Biochemist: The target is a sordariomycete antibiotic biosynthesis monooxygenase: MASTTTTTTTTKSGEPERALPNFYQMPGSATVFLEEAKVDVHAITIINTFVLKSSNEAELFLENWQRDSDFMRKQYGMLSTQLHRALGEASNMFVNVTQWESTKAFREAFHNPEFQMHLKNFPAGTHVYPVLLKKIAMPNACTA

The starting nanobody, numbered sequentially along its chain, is: EVQLVESGGGLVQAGGSLRLSCVASGITSNFNRAAWYRQPPGNERDWVATIWDGFTDYADSVKGRFTVSRDNAKNTLYLQMNSLEPEDTATYYCWDLLENIWGQGTLVTVSS

Predicted complex (target, then binder):
Amino acid sequence: MASTTTTTTTTKSGEPERALPNFYQMPGSATVFLEEAKVDVHAITIINTFVLKSSNEAELFLENWQRDSDFMRKQYGMLSTQLHRALGEASNMFVNVTQWESTKAFREAFHNPEFQMHLKNFPAGTHVYPVLLKKIAMPNACTA
Amino acid sequence: EVQLVESGGGLVQAGGSLRLSCVASGITSNFNRAAWYRQPPGNERDWVATIWDGFTDYADSVKGRFTVSRDNAKNTLYLQMNSLEPEDTATYYCWDLLENIWGQGTLVTVSS
Repeated sequence: MASTTTTTTTTKSGEPERALPNFYQMPGSATVFLEEAKVDVHAITIINTFVLKSSNEAELFLENWQRDSDFMRKQYGMLSTQLHRALGEASNMFVNVTQWESTKAFREAFHNPEFQMHLKNFPAGTHVYPVLLKKIAMPNACTA
Repeated sequence: EVQLVESGGGLVQAGGSLRLSCVASGITSNFNRAAWYRQPPGNERDWVATIWDGFTDYADSVKGRFTVSRDNAKNTLYLQMNSLEPEDTATYYCWDLLENIWGQGTLVTVSS
């Protein structure tokens, strides 16, 4: 994609402009997150880092996140979710940390057409960096 | 104006094969992020197969029997369906994620 600046986050009536988010591979990830989800792994953490075009889109982002979360929380294998906002005045970064029973459960929920149809409702210019993680137990430091 | 048009559906006996096509017009998409869904009669739309930046994936119910592919020169997304079962009976829709549009659907009926 050419490095083209989007014009505005609003339409002709001042309504917020919505679009599909741009999905990016997190640095250090070996493959696209959907490839990682094909391997059957249990007790996983999925972190989605969202970077908005600006803090002005935060309200629309939160509205959309609520809708997506309401759907996802009902899916088999969705154990918990916690949305965070980066510290700092007018931050435009949010991080969602989720726990899933398995990669299979996440994959089925992600590809559900109800969820897929709602992806278009993010604020225009939203970037997302998903990563799938497994806990690592380190002696005397952390448990899995 | 961007449109997706599915074709290739029809009536086929169990064990048979069909190849579905989805042709894009008004073209700004090469199906880098696209999928096939299906809607069985009286049911919700279910995921079938996805292409995402060259990666492909399939619902468990069709894995090993269905293959998604694309031909960028023809702006066409394909679904090759082999070893068809009556449970595969559905209207099949293509979806282009980047354009965020659906096709009109093509009916596949698999008889026993």

How does it sit?

Structural biologist: All structures and outcomes here are computed predictions of the interface, not measurements. The binder mainly meets target helices. In CDR2, Thr50 rests on target His111, Trp52 on Phe23, Leu34 and Phe110, and Phe55 on Leu34, Glu35 and Lys38. Binder Asp57 forms a salt bridge with target Arg107, and framework Asp60 with Lys104 and Arg107. Framework Tyr37, Arg45 and Trp47 gather around target His111 and Pro113, while CDR3 covers target Leu20, Met117, Leu119 and Lys120.

Biochemist: What do p.Thr50Lys in CDR2 and p.Leu97Val in CDR3 do together?

Structural biologist: The mutant ranks far worse, and the start remains the running best. Thr50 originally touches target His111, and Leu97 target Leu20 and Leu119, but the mutant has no reliable pose. Lysine adds length and charge while valine shortens the hydrophobic reach; either could be responsible.

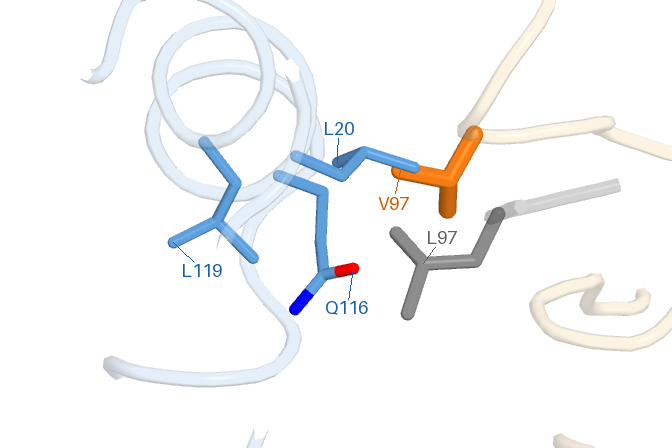
The binder's p.Leu97Val, with the old side chain gray, the new one orange, and target Leu20, Gln116 and Leu119 blue. In every panel, a dashed line is a polar contact in that particular model; the text follows the consensus of the predictions, so the two can differ.

Biochemist: And p.Leu98Val, in CDR3?

Structural biologist: It ranks about the same and is not kept. Leu98 only grazes target Leu20, whereas valine packs against it, and binder Trp95 gains target Pro113. This extra packing apparently adds little.

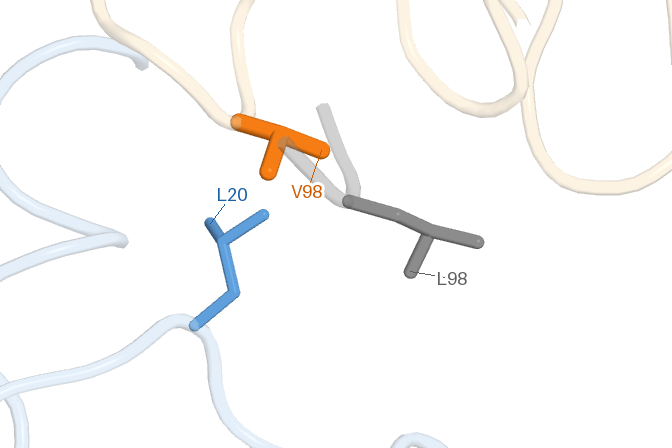
The p.Leu98Val mutation beside target Leu20.

Biochemist: What about p.Tyr58Gln, in CDR2?

Structural biologist: It is expected to enhance affinity and becomes the running best. Both residues hydrogen-bond to target Arg107 through their backbone, so the ring seems dispensable. Binder Thr56 loses its backbone hydrogen bond to target Lys38, leaving the gain unexplained by contacts.

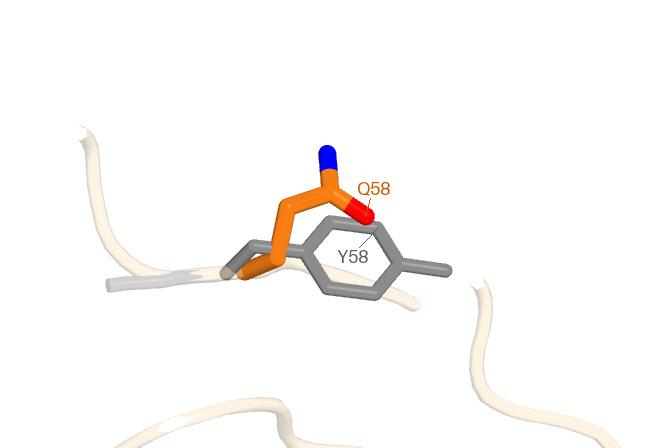
The p.Tyr58Gln mutation, with no target residue near enough to draw.

Biochemist: With Gln58 in place, how does p.Leu97Gln fare?

Structural biologist: The predicted effect is neutral, so Leu97 stays. Glutamine keeps target Leu20 but trades packing on Leu119 for a hydrogen bond to Gln116, and binder Thr56 regains its bond to Lys38. The polar gains may offset the lost hydrophobic contact.

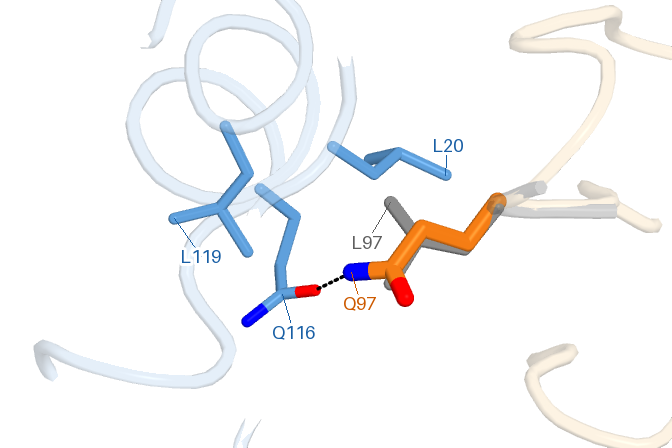
The p.Leu97Gln mutation with target Leu20, Gln116 and Leu119.

Biochemist: And p.Thr50Asp?

Structural biologist: It scores below the running best. In that design Thr50 both packs against and hydrogen-bonds to target His111; aspartate keeps only the bond. Binder Phe55 also loses target Leu34 and Lys38, although Thr56 recovers its bond. Threonine's compact, uncharged shape probably fits better.

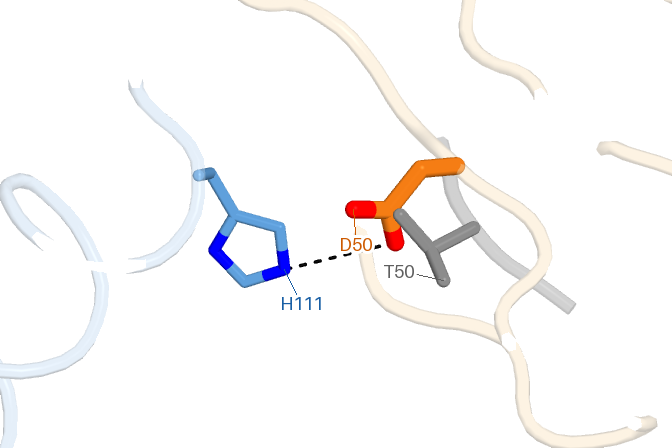
The p.Thr50Asp mutation beside target His111.

Biochemist: What happens with p.Thr50Asn plus p.Asp57Met, both in CDR2?

Structural biologist: The pair is expected to reduce affinity sharply. No dependable pose emerges. Methionine cannot reproduce Asp57's salt bridge to target Arg107, and asparagine changes the shape presented to target His111, but their effects cannot be separated.

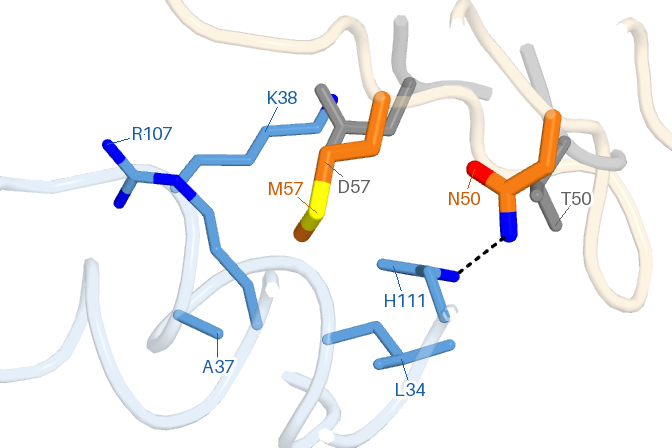
The p.Thr50Asn and p.Asp57Met mutations with target Lys38, Arg107 and His111.

Biochemist: How about p.Phe55Val, in CDR2?

Structural biologist: The predicted effect is positive, and this mutant becomes the running best. Valine keeps phenylalanine's contacts with target Leu34 and Glu35 but releases Lys38. Binder Thr56 regains its backbone bond to that lysine, and Asp60 packs against target Lys104. A smaller side chain may let the loop settle closer.

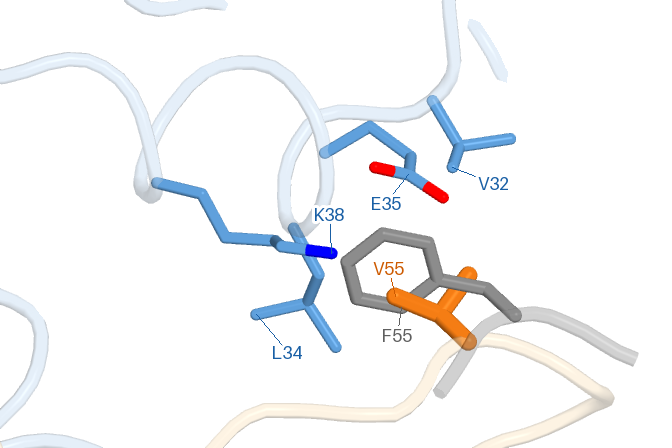
The p.Phe55Val mutation with target Val32, Leu34, Glu35 and Lys38.

Biochemist: From there, what do p.Val55Arg and p.Leu97Asp do?

Structural biologist: Together they rank far worse, with no trustworthy placement of the binder. Val55 lies against target Leu34 and Glu35, and Leu97 against target Leu20 and Leu119. Charges beside these leucines are plausibly costly, though neither mutation is isolated.

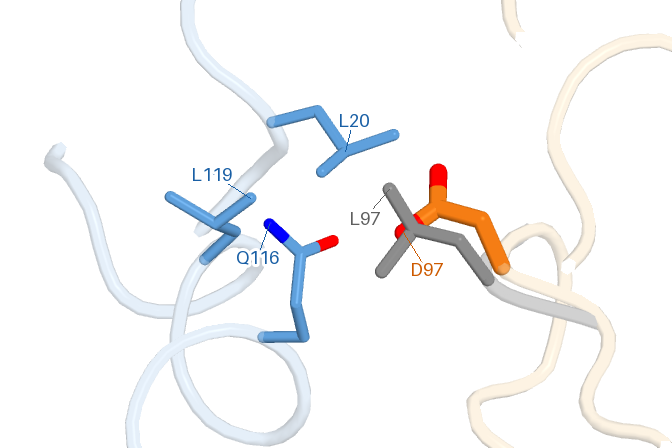
The p.Leu97Asp mutation overlaid on the earlier pose, with target Leu20, Gln116 and Leu119.

Biochemist: And p.Thr50Gln?

Structural biologist: It ranks worse. Thr50 here only packs against target His111, and glutamine adds a hydrogen bond, but contacts shift elsewhere. Binder Leu97 swaps target Leu119 for Gln116, Asn100 gains target Met117 as Trp102 loses it, and Asp60 stops packing on Lys104. The longer side chain may displace the binder, outweighing the new bond.

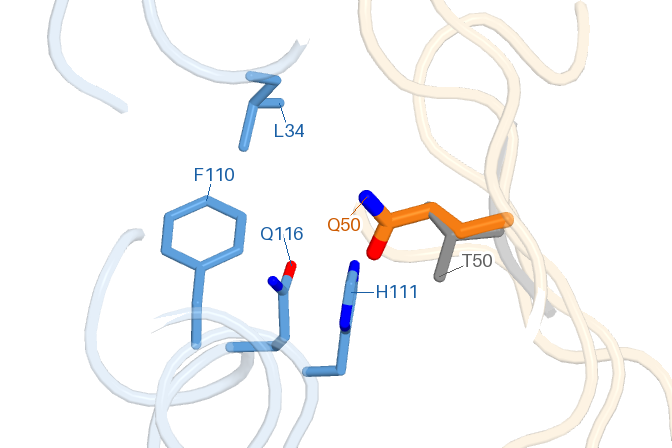
The p.Thr50Gln mutation with target Leu34, Phe110, His111 and Gln116.

Biochemist: What does p.Asp57Arg do?

Structural biologist: Its predicted effect is strongly negative. Asp57 packs against target Lys38 and pairs with Arg107, whereas the mutant cannot be placed with confidence. Arginine would bring a bulky positive group between those positive residues, probably turning attraction into repulsion.

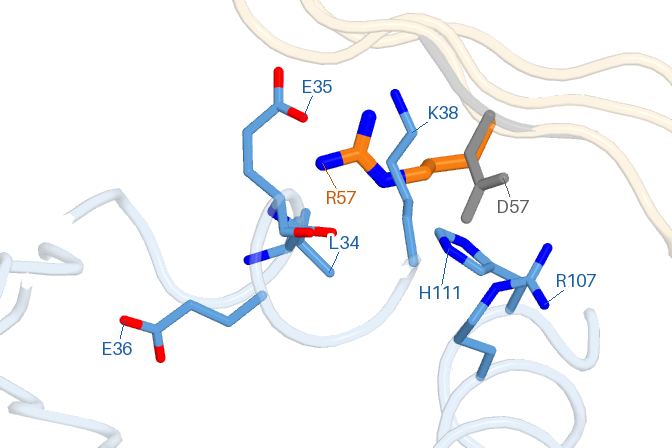
The p.Asp57Arg mutation overlaid on the earlier pose, with target residues including Lys38, Arg107 and His111.

Biochemist: What about p.Gly26Leu, in CDR1?

Structural biologist: It scores level with the running best and is dropped. Neither glycine nor leucine makes lasting contact with the target, so the added hydrophobic surface appears to go unused.

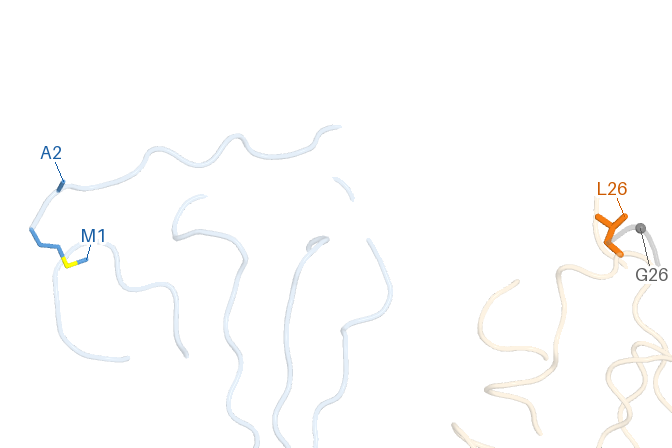
The p.Gly26Leu mutation with target Met1 and Ala2.

Biochemist: And p.Leu97Phe?

Structural biologist: It is expected to reduce affinity. The ring touches target Gln116 in place of Leu20 and Leu119. Binder Trp52 also loses Leu119, and Leu98 its backbone bond to target Lys120, while Asp60 stops packing on Lys104 and nears the like-charged target Glu108. A rigid ring seems to fit poorly where flexible leucine or glutamine is accepted.

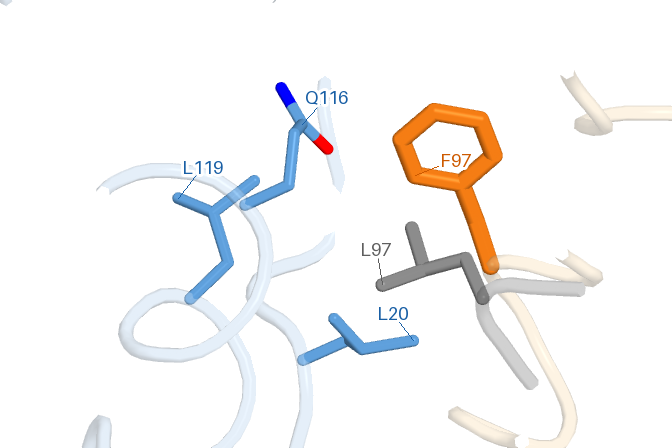
The p.Leu97Phe mutation with target Leu20, Gln116 and Leu119.

Biochemist: How does p.Val55Leu compare?

Structural biologist: It scores below the running best. Leucine keeps target Glu35 but loses valine's contact with Leu34. Since phenylalanine also trails valine, compact shape seems to matter more here than hydrophobic bulk.

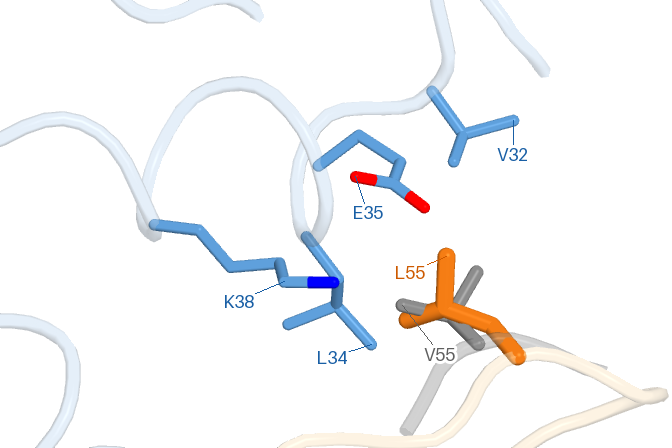
The p.Val55Leu mutation with target Val32, Leu34, Glu35 and Lys38.

Biochemist: And p.Glu99Gln, in CDR3?

Structural biologist: Predicted affinity is essentially unchanged, so Glu99 stays. It merely brushes target Lys120, and glutamine has no persistent contact, suggesting that this charge contributes little.

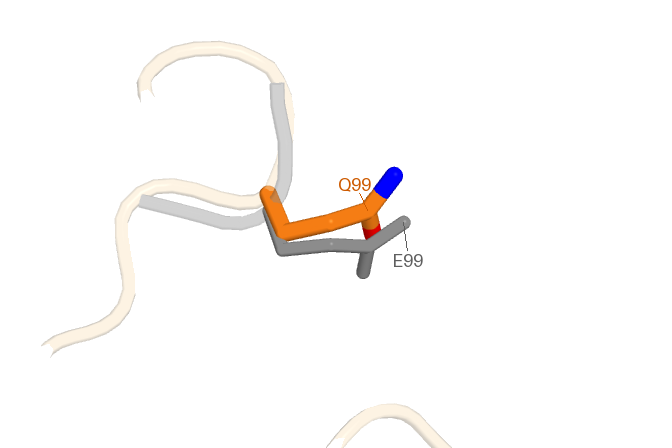
The p.Glu99Gln mutation, with no target residue within drawing range.

Biochemist: What about p.Val55Asp with p.Leu97Ile?

Structural biologist: That mutant ranks far worse, and its pose is unresolved. Aspartate might repel target Glu35, which Val55 touches, and isoleucine's earlier branch might disturb Leu97's fit against target Leu20 and Leu119. Either or both could explain it.

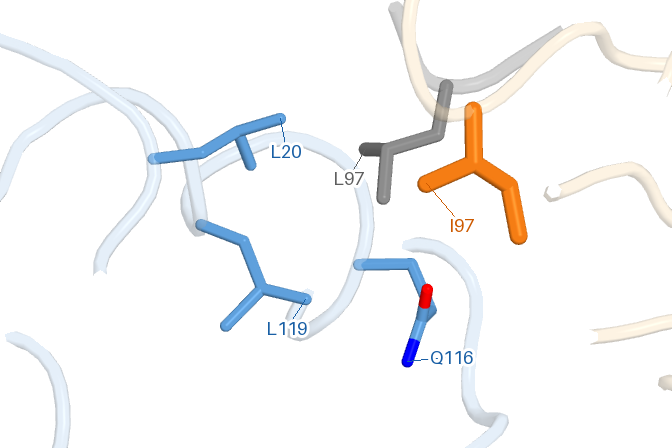
The p.Leu97Ile mutation overlaid on the earlier pose, with target Leu20, Gln116 and Leu119.

Biochemist: And p.Arg33His in CDR1 with p.Leu98Ser?

Structural biologist: The pair scores above the running best and replaces it. Arg33 only skims target Leu20, Pro21 and Phe23, whereas histidine packs against Leu20. Ser98 retains leucine's backbone bond to target Lys120. Binder Trp52 gains target Leu20 and Gln116, and Asp57 a hydrogen bond to His111. Packing is lost between Val55 and target Leu34, Asp60 and Lys104, and Leu97 and Leu119. Smaller side chains may allow a closer fit, but neither mutation can take the credit alone.

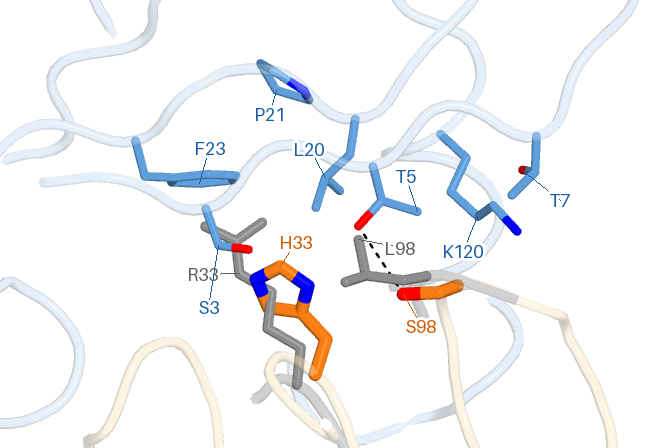
The p.Arg33His and p.Leu98Ser mutations with target residues including Leu20, Pro21, Phe23 and Lys120.

Biochemist: Which design comes out on top?

Structural biologist: That one, carrying p.Arg33His, p.Phe55Val, p.Tyr58Gln and p.Leu98Ser. It ranks far better than the start, with a confidently predicted interface.

Its sequence is: EVQLVESGGGLVQAGGSLRLSCVASGITSNFNHAAWYRQPPGNERDWVATIWDGVTDQADSVKGRFTVSRDNAKNTLYLQMNSLEPEDTATYYCWDLSENIWGQGTLVTVSS

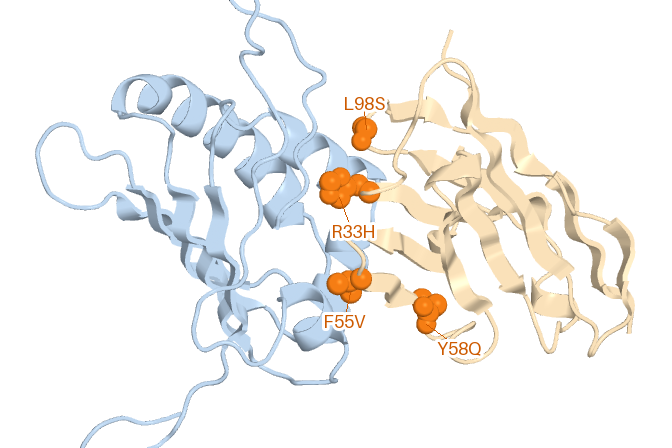
The final complex, with the target pale blue, the binder pale orange, and side chains that differ from the start as orange spheres.

Biochemist: So what does this target want from a binder?

Structural biologist: The predictions favor acidic residues facing its positive patch: binder Asp57 at target Arg107, and Asp60 at Lys104 and Arg107. Binder Trp52 spans a hydrophobic surface including target Leu20, Phe23, Leu34 and Phe110, while Tyr37, Trp47, Trp95 and Trp102 lie around target His111 and Pro113. Those aromatics and Asp60 are never varied, so their importance is inferred from contacts.

Compact side chains are favored at binder positions 50 and 55: threonine against target His111 and valine beside Glu35. Position 97 suits leucine, or glutamine, near target Leu20. Gln58 and Ser98 bond through their backbones and seem to need no bulk, and His33 is favored at least alongside Ser98.

The predictions argue against a positive charge at 57, aspartate or glutamine at 50, larger hydrophobic residues at 55, and phenylalanine at 97. An added hydrogen bond is not expected to help if the surrounding fit suffers.